# Fitting a nanobody to a lipocalin-like surface

How can one binder satisfy a surface where aromatic rings lie among hydroxyls and charged groups? Burying the rings is favorable, but burying a polar group without a partner is costly. That is the problem posed by our target, a lipocalin-like domain-containing protein from Ignavibacteria.

Target sequence: MNCFNSYFFLFLIFIAGNITAQSESSFNANFDLSRVEGVWIIDLRPTPDSEPYLKEFVIENIEGNSFSGIFYDTDFENGSFNLSWDKLYFAFTTKDASNTYFHSGYVEEEIMYGISFSPERSFTAPWRGKKND

Starting nanobody: QVQLQESGGGLVQAGGSLRLSCAVSGISVNVLNLYWYRQAPGKQRELVAIINIYGIIKYADSAKGRFTISRDNTKNTVYLQMDNLKPEDTAVYYCNAAIFMPDYWGQGTQVTVSS

This is the structural model for those sequences.
């Protein structure tokens, strides 16, 4: 029912102008989750001008909208997809001994866009990824 | 490869001062987010101070106004200046460095504050 948010419809109408491609059915794209499952190479560089800092984001055990995997060598089991929009959105958390990290993002045109957040560490980091192979 | 070594801990009377040092080797401190943590016996490890890659500094409430984090890029070292020390500051102090998530930890240095 998120597709009926009045703010969202008003935004599309104002921006689109004479564009009529925006319909209720266009929000519910079919996603091939088998193409999402597997190893993504993510670039976690500390600044835009830094050298690449490549790590793995493994998406596995997809069941319905849930998934588990490995992010930065850390196992997680609480992954969640939202399949109701025009992009594949995801969110999950990881933990170390002292902190919880919140990760979210989406996949668009075979590129993964993520952001990671730890409020206790004052840490916010955007990152990008591509499917390995 | 990458190593963090703390020094400067010891025994000090309440009201005194200590400066902790964390020497970093194998990577430049200017690409790291840098942290001081402490752990008292029987307690969870807690964050004390942050200096991130952009130079933004934050402190835990217990440290504000008494502790100062800094870094020296030429010595590749991060510091924690601790003033007006109290017995409740007694703990093992750990240096931590991260490119993204906490990658590197020191072994810790003991700080003991006597009354």
């Amino acid at each position: 029912m998120n597709c009926f948010n009045s703010y969202f419809f008003l935004f599309l109408i104002f921006i689109a102008g004479n564009i009529t491609a925006q319909s209720e059915s266009s929000f519910n794209a079919n996603f091939d989750l088998s193409r999402v499952e597997g190893v993504w190479i993510i670039d976690l560089r500390p600044t835009p001008d830094s050298e690449p800092y490549l790590k793995e984001f493994v998406i596995e055990n997809i069941e319905g909208n849930s998934f588990s995997g490995i992010f930065y060598d850390t196992d997680f089991e609480n992954g969640s997809f939202n399949l109701s929009w025009d992009k594949l959105y995801f969110a999950f958390t990881t933990k170390d001994a002292s902190n919880t990290y919140f990760h979210s993002g989406y996949v668009e045109e075979e590129i993964m866009y993520g952001i990671s957040f730890s409020p206790e560490r004052s840490f916010t980091a955007p990152w990008r990824g591509k499917k390995n192979d | 490869q990458v190593q963090l070594q703390e020094s400067g801990g010891g025994l000090v009377q309440a009201g005194g001062s200590l400066r902790l040092s964390c020497a970093v080797s194998g990577i430049s401190v200017n690409v790291l987010n840098l942290y001081w943590y402490r752990q008292a016996p029987g307690k969870q490890r807690e964050l004390v101070a942050i200096i991130n890659i952009y130079g933004i500094i934050k402190y835990a409430d217990s440290a504000k106004g008494r502790f100062t984090i800094s870094r020296d890029n030429t010595k590749n070292t991060v510091y924690l200046q601790m003033d007006n020390l109290k017995p409740e500051d007694t703990a093992v102090y750990y240096c931590n460095a991260a490119i993204f998530m906490p990658d590197y930890w020191g072994q810790g240095t003991q700080v003991t504050v006597s009354s």

All structures and binding outcomes here are computer predictions, not measurements. Numbering runs sequentially along each chain, without an antibody scheme. Each mutant is compared with the parent, the best design so far, and residues belong to the binder unless called the target's.

## Tyrosine 54 to tryptophan

Q: Tyr54, in CDR2, only grazes the target's Pro46 and Thr47. Would tryptophan make the binder better?

A: Probably not; predicted binding looks unchanged, so the parent stays. Trp54 merely brushes the target's Thr124, suggesting that the larger ring finds little to bury.

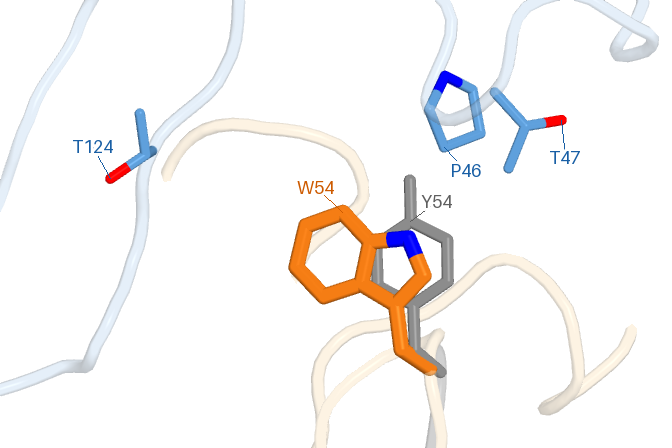
Tyrosine 54 to tryptophan near the target's Pro46, Thr47 and Thr124, with the old side chain gray, the new orange and target residues blue. Dashes in these pictures mark polar contacts in a single prediction; the discussion ignores those that don't recur across predictions.

## Tyrosine 54 to glutamate, alanine 98 to leucine

Q: Tyr54 makes only glancing contacts, and Ala98, in CDR3, scarcely reaches the target's Arg121. Is a mutant with glutamate 54 and leucine 98 a downgrade?

A: No, a predicted upgrade, and it becomes the parent. Glu54 has no lasting contact, while Leu98 rests against the target's Phe123. Asn52 gains a hydrogen bond to the target's Ser122 backbone, though Tyr35 loses one to its Arg121. Added hydrophobic burial is a plausible cause, but neither substitution is tested alone.

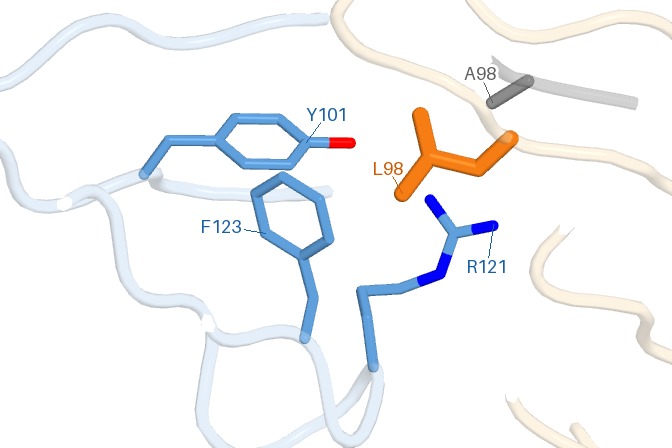
Alanine 98 to leucine, with the target's Tyr101, Arg121 and Phe123.

## Tyrosine 35 to aspartate

Q: Tyr35, in CDR1, lies against the target's Arg121 and hydrogen-bonds to its backbone. If we can afford only improvements, does aspartate qualify?

A: It doesn't; predicted binding falls sharply. Asp35 forms a salt bridge with that arginine, but the charge pair apparently cannot replace the ring's packing and the backbone bond.

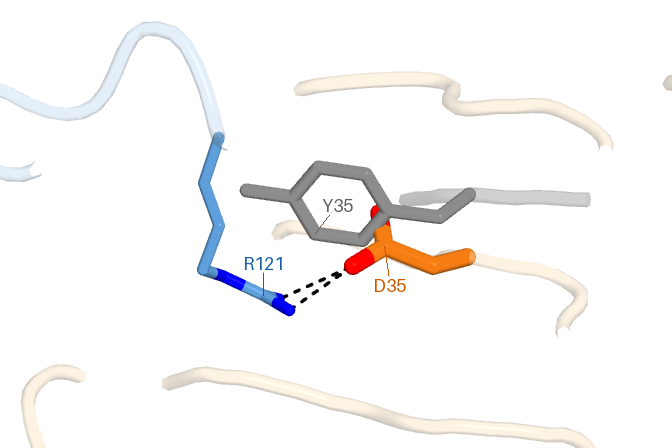
Tyrosine 35 to aspartate, with the target's Arg121.

## Valine 31 to alanine

Q: Val31, in CDR1, touches the target's Pro46. Should we worry that alanine might wreck binding?

A: No, the model suggests it leaves binding alone. Ala31 still reaches the proline, so a methyl group seems sufficient. Without a gain, valine stays.

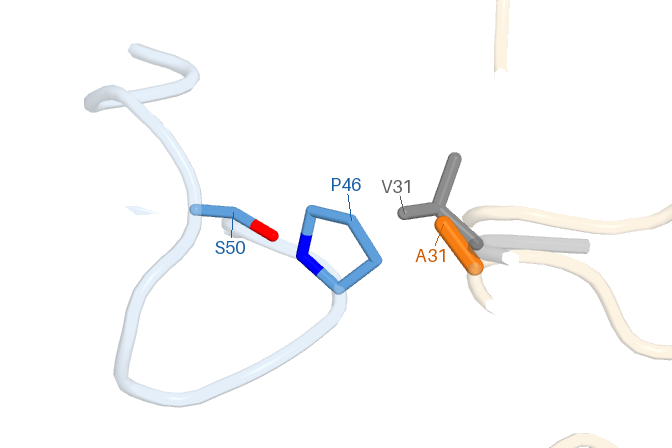
Valine 31 to alanine, with the target's Pro46 and Ser50.

## Phenylalanine 100 to glycine

Q: Phe100, in CDR3, nestles among the target's Leu44, Phe71, Tyr72, Ser116, Phe123, Ala125 and Trp127. Would glycine improve the binder?

A: Probably not; predicted binding is worse. Gly100 barely reaches the target's Leu44 and Phe123, presumably leaving a largely hydrophobic pocket unfilled.

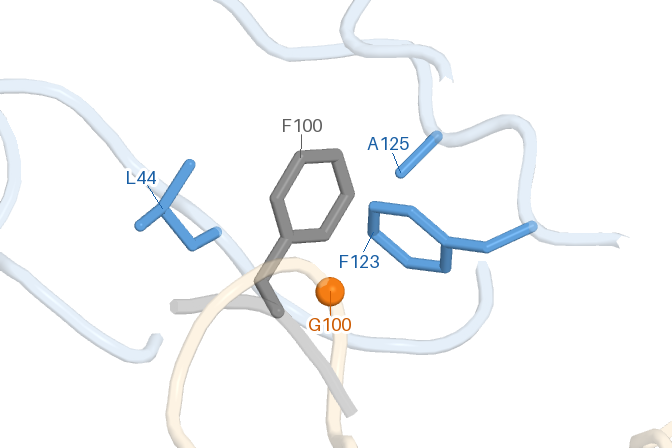
Phenylalanine 100 to glycine, with the old binder overlaid on the new pose beside the target's Leu44, Phe123 and Ala125.

## Tyrosine 35 to arginine

Q: Tyr35 holds the target's Arg121 by both side chain and backbone. Should an arginine mutant count as a downgrade?

A: Yes, a large predicted downgrade, with no reliable docking position. Losing tyrosine's contacts while bringing like charges together is a likely explanation.

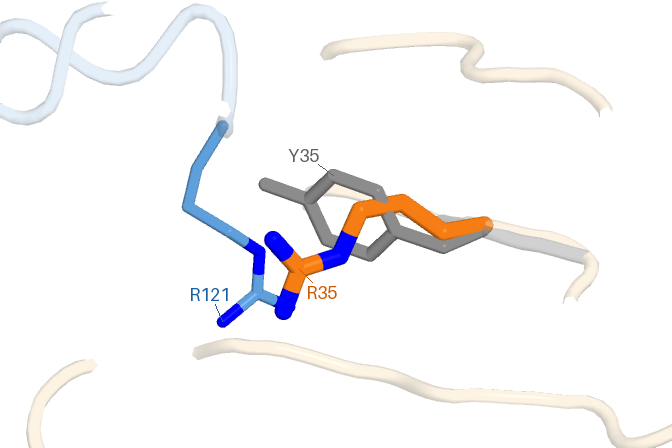
Tyrosine 35 to arginine, with the mutant overlaid on the parent's pose beside the target's Arg121.

## Tyrosine 35 to isoleucine, isoleucine 50 to arginine

Q: Tyr35 meets the target's Arg121, and Ile50, in CDR2, leans on its Ser122. Does isoleucine 35 with arginine 50 earn a place in our budget?

A: It doesn't; expected binding drops steeply, and the model cannot place the binder with confidence. Isoleucine lacks tyrosine's hydroxyl, and Arg50 may repel the target's Arg121; either could be responsible.

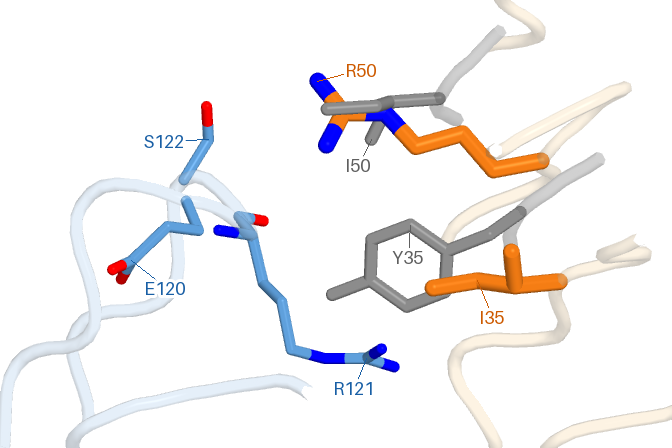
Tyrosine 35 to isoleucine and isoleucine 50 to arginine, with the target's Glu120, Arg121 and Ser122.

## Isoleucine 53 to histidine

Q: Ile53, in CDR2, sits against the target's Pro46 and Thr47. Is histidine cause for concern?

A: Yes, binding is predicted to worsen. His53 only skims those residues, and Ile50 and Asn52 let go of the target's Ser122. A flat, polar ring probably suits this spot less than a branched hydrocarbon.

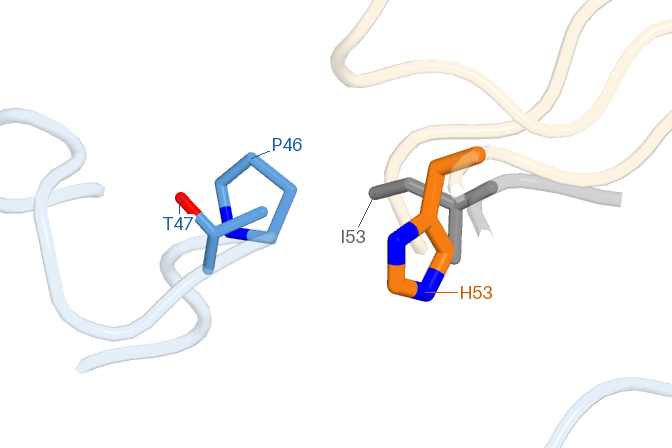
Isoleucine 53 to histidine, with the target's Pro46 and Thr47.

## Methionine 101 to tyrosine

Q: Met101, in CDR3, contacts the target's Thr74, Thr94 and Tyr101. Would tyrosine do better?

A: Probably not; computed binding looks much the same, and methionine stays. The ring keeps the target's Thr74 and Tyr101 but loses its Thr94, apparently a fair exchange.

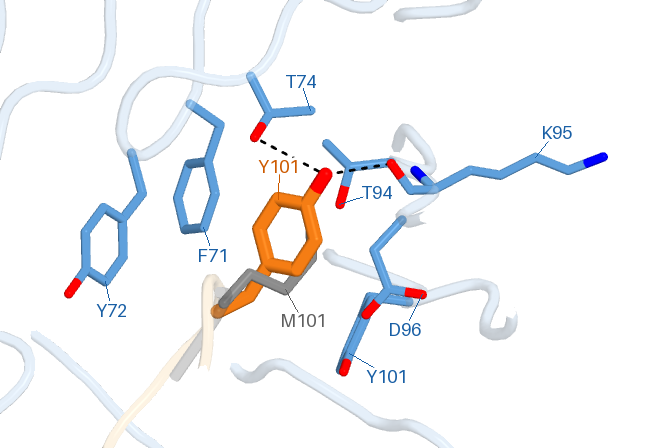
Methionine 101 to tyrosine, with target residues including Thr74, Thr94 and Tyr101.

## Isoleucine 53 to phenylalanine, isoleucine 99 to alanine

Q: Ile53 covers the target's Pro46 and Thr47, while Ile99, in CDR3, meets its Tyr53. Is phenylalanine 53 with alanine 99 a step down?

A: Yes, a long step down in predicted binding, and no trustworthy pose emerges. The ring may crowd its site, or alanine may be too short for its own; this mutant cannot tell us which.

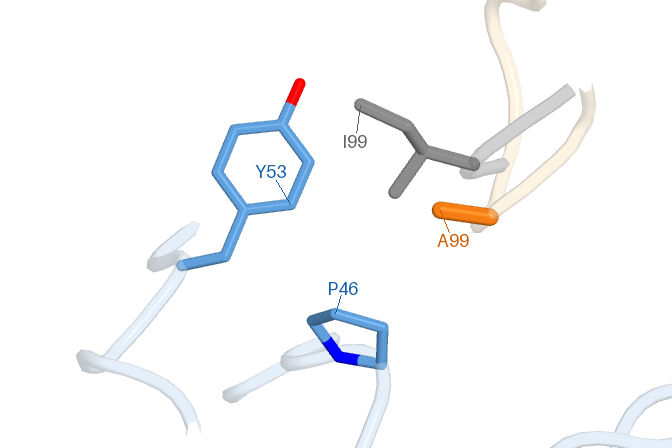
Isoleucine 99 to alanine, with the target's Pro46 and Tyr53.

## Asparagine 52 to leucine, phenylalanine 100 to methionine

Q: Asn52, in CDR2, hydrogen-bonds to the target's Ser122 backbone, and Phe100 fills the hydrophobic pocket. Does leucine 52 with methionine 100 qualify as an improvement?

A: It doesn't; predicted binding goes down. Leucine's side chain cannot make that bond, and Met100 retains much of the pocket but misses the target's Ala125 and Trp127. Both losses may contribute.

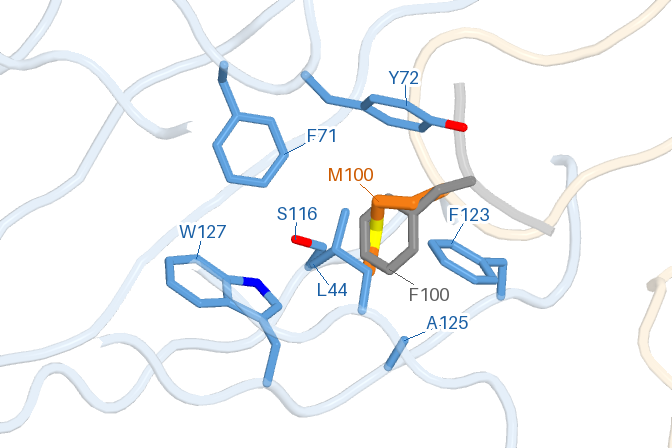
Phenylalanine 100 to methionine, with target residues including Leu44, Phe71, Phe123, Ala125 and Trp127.

## Tyrosine 35 to phenylalanine, isoleucine 99 to valine

Q: Tyr35 packs and hydrogen-bonds at the target's Arg121, and Ile99 touches its Tyr53. Should phenylalanine 35 with valine 99 worry us?

A: Yes, binding is predicted to worsen greatly. Both new residues keep their packing partners, but the bond to the target's Arg121 backbone disappears, as do the Ile50 and Asn52 contacts with its Ser122. The missing hydroxyl is a reasonable suspect, although valine cannot be cleared.

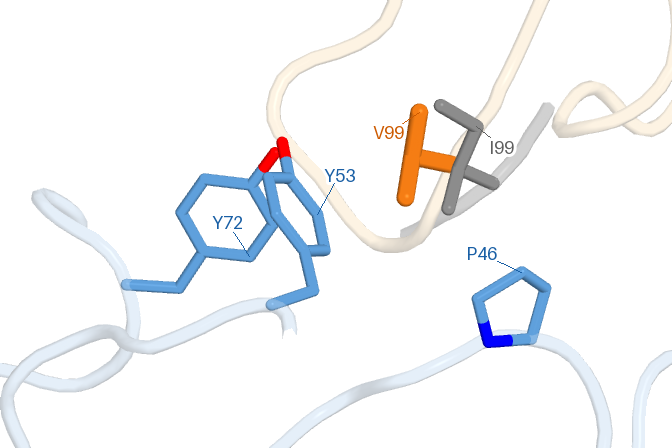
Isoleucine 99 to valine, with the target's Pro46, Tyr53 and Tyr72.

## Leucine 98 to lysine

Q: Leu98 rests on the target's Phe123. Would lysine make a better binder?

A: Probably not; it looks far worse in the model, which finds no convincing arrangement of the pair. Burying a positive charge beside that ring and near the target's Arg121 is likely costly.

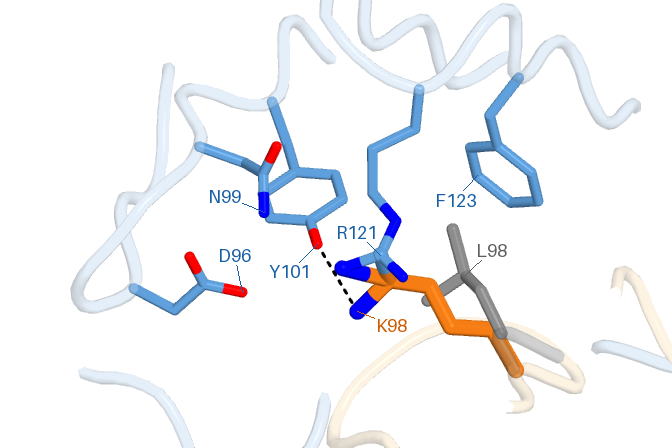
Leucine 98 to lysine, with target residues including Tyr101, Arg121 and Phe123.

## Isoleucine 99 to arginine

Q: Ile99 lies against the target's Tyr53. Should we consider arginine a downgrade?

A: No, a predicted upgrade, and our new parent. Arg99 preserves the packing and adds a hydrogen bond to that tyrosine, while Leu98 and Met101 reach further aromatic residues on the target. A long chain with a polar tip plausibly suits both tyrosine's ring and its hydroxyl.

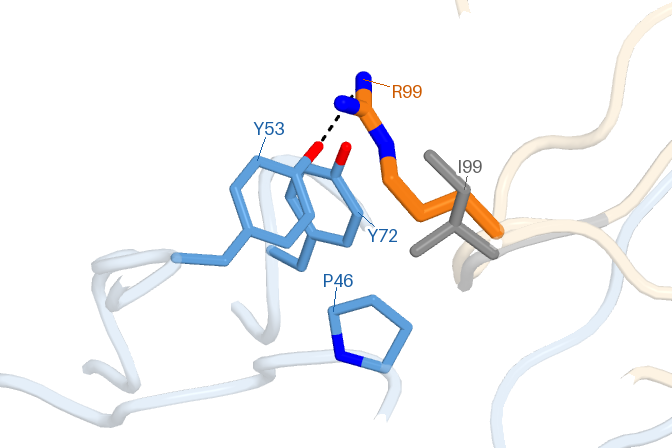
Isoleucine 99 to arginine, with the target's Pro46, Tyr53 and Tyr72.

## Proline 102 to lysine

Q: Pro102, in CDR3, has no persistent target contact in this parent. Is lysine worth paying for?

A: It is; predicted binding rises greatly, and this mutant becomes the parent. Lys102 lies against the target's Tyr72, which also hydrogen-bonds to the Arg99 backbone, and Asn33 bonds to the target's Ser122 backbone. In exchange, Ile53 loses its packing and Arg99 its bond to the target's Tyr53. Removing proline's constraint may let the loop settle more favorably.

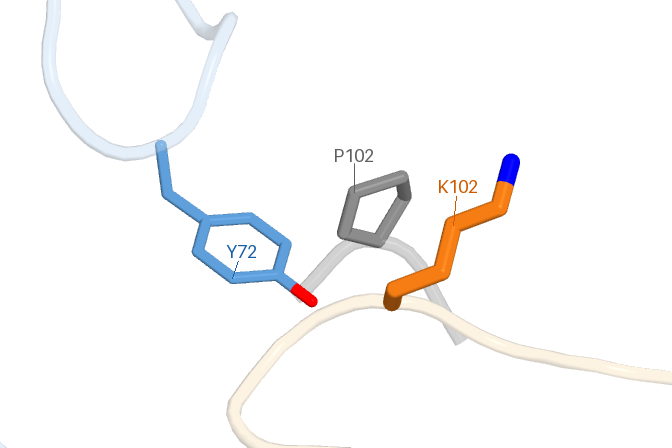
Proline 102 to lysine, with the target's Tyr72.

## Methionine 101 to isoleucine

Q: Met101 now touches the target's Phe71, Tyr72, Thr94 and Tyr101. Need we fear isoleucine?

A: No, predicted binding holds about level, and the parent stays. Ile101 trades the target's Thr94 for its Phe123, while hydrogen bonds elsewhere are lost and gained. As with tyrosine, a different bulky side chain seems acceptable here.

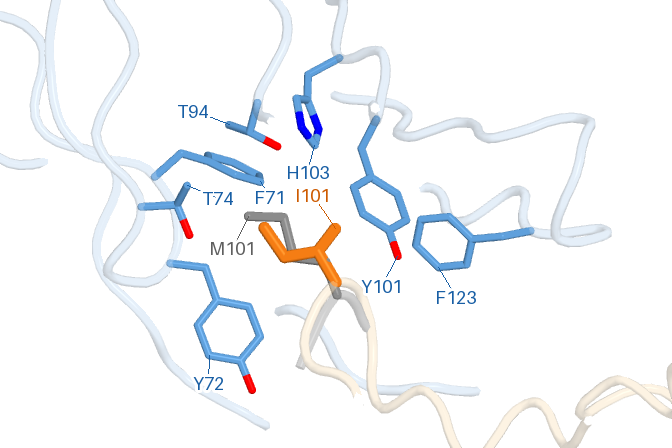
Methionine 101 to isoleucine, with target residues including Phe71, Tyr72, Thr94, Tyr101 and Phe123.

## Leucine 98 to phenylalanine

Q: Leu98 now sits among the target's Tyr101, Arg121 and Phe123. Would phenylalanine be an improvement?

A: Probably not; predicted binding is much worse. Phe98 keeps the same neighbors, but Asn33, Ile50 and Asn52 all lose hold of the target's Ser122. The larger ring may push the binder out of register.

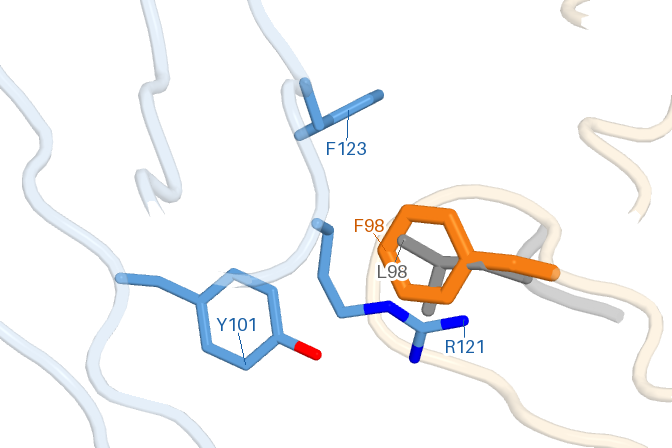
Leucine 98 to phenylalanine, with the target's Tyr101, Arg121 and Phe123.

## What this target wants

The best design carries tyrosine 54 to glutamate, alanine 98 to leucine, isoleucine 99 to arginine and proline 102 to lysine. Its modelled interface is confident, and its predicted binding far exceeds the starting nanobody's.

Final nanobody: QVQLQESGGGLVQAGGSLRLSCAVSGISVNVLNLYWYRQAPGKQRELVAIINIEGIIKYADSAKGRFTISRDNTKNTVYLQMDNLKPEDTAVYYCNALRFMKDYWGQGTQVTVSS

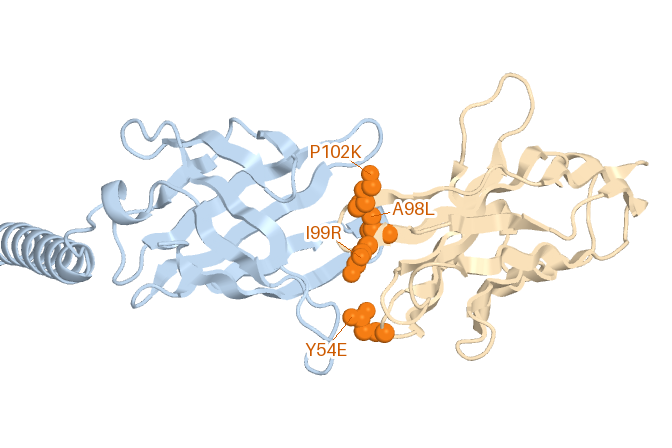
The final complex, with the target pale blue, the binder pale orange and side chains that differ from the start as orange spheres.

The predictions favor a CDR3 fitted to the target's aromatic patch: phenylalanine at 100 to fill the pocket, medium-sized leucine at 98, and methionine, isoleucine or tyrosine at 101. Long, positively charged side chains suit 99 and 102, beside the target's Tyr53 and Tyr72.

They also favor a polar grip on the target's Arg121 and Ser122. Tyr35, Asn33 and Asn52 hydrogen-bond to the backbone there, Ile50 supplies packing, and Asn96 and Asp103 engage the arginine. Positions 31 and 54 appear forgiving.

On these predictions, avoid replacing Tyr35, emptying the pocket at 100, putting histidine at 53, or placing lysine or phenylalanine at 98.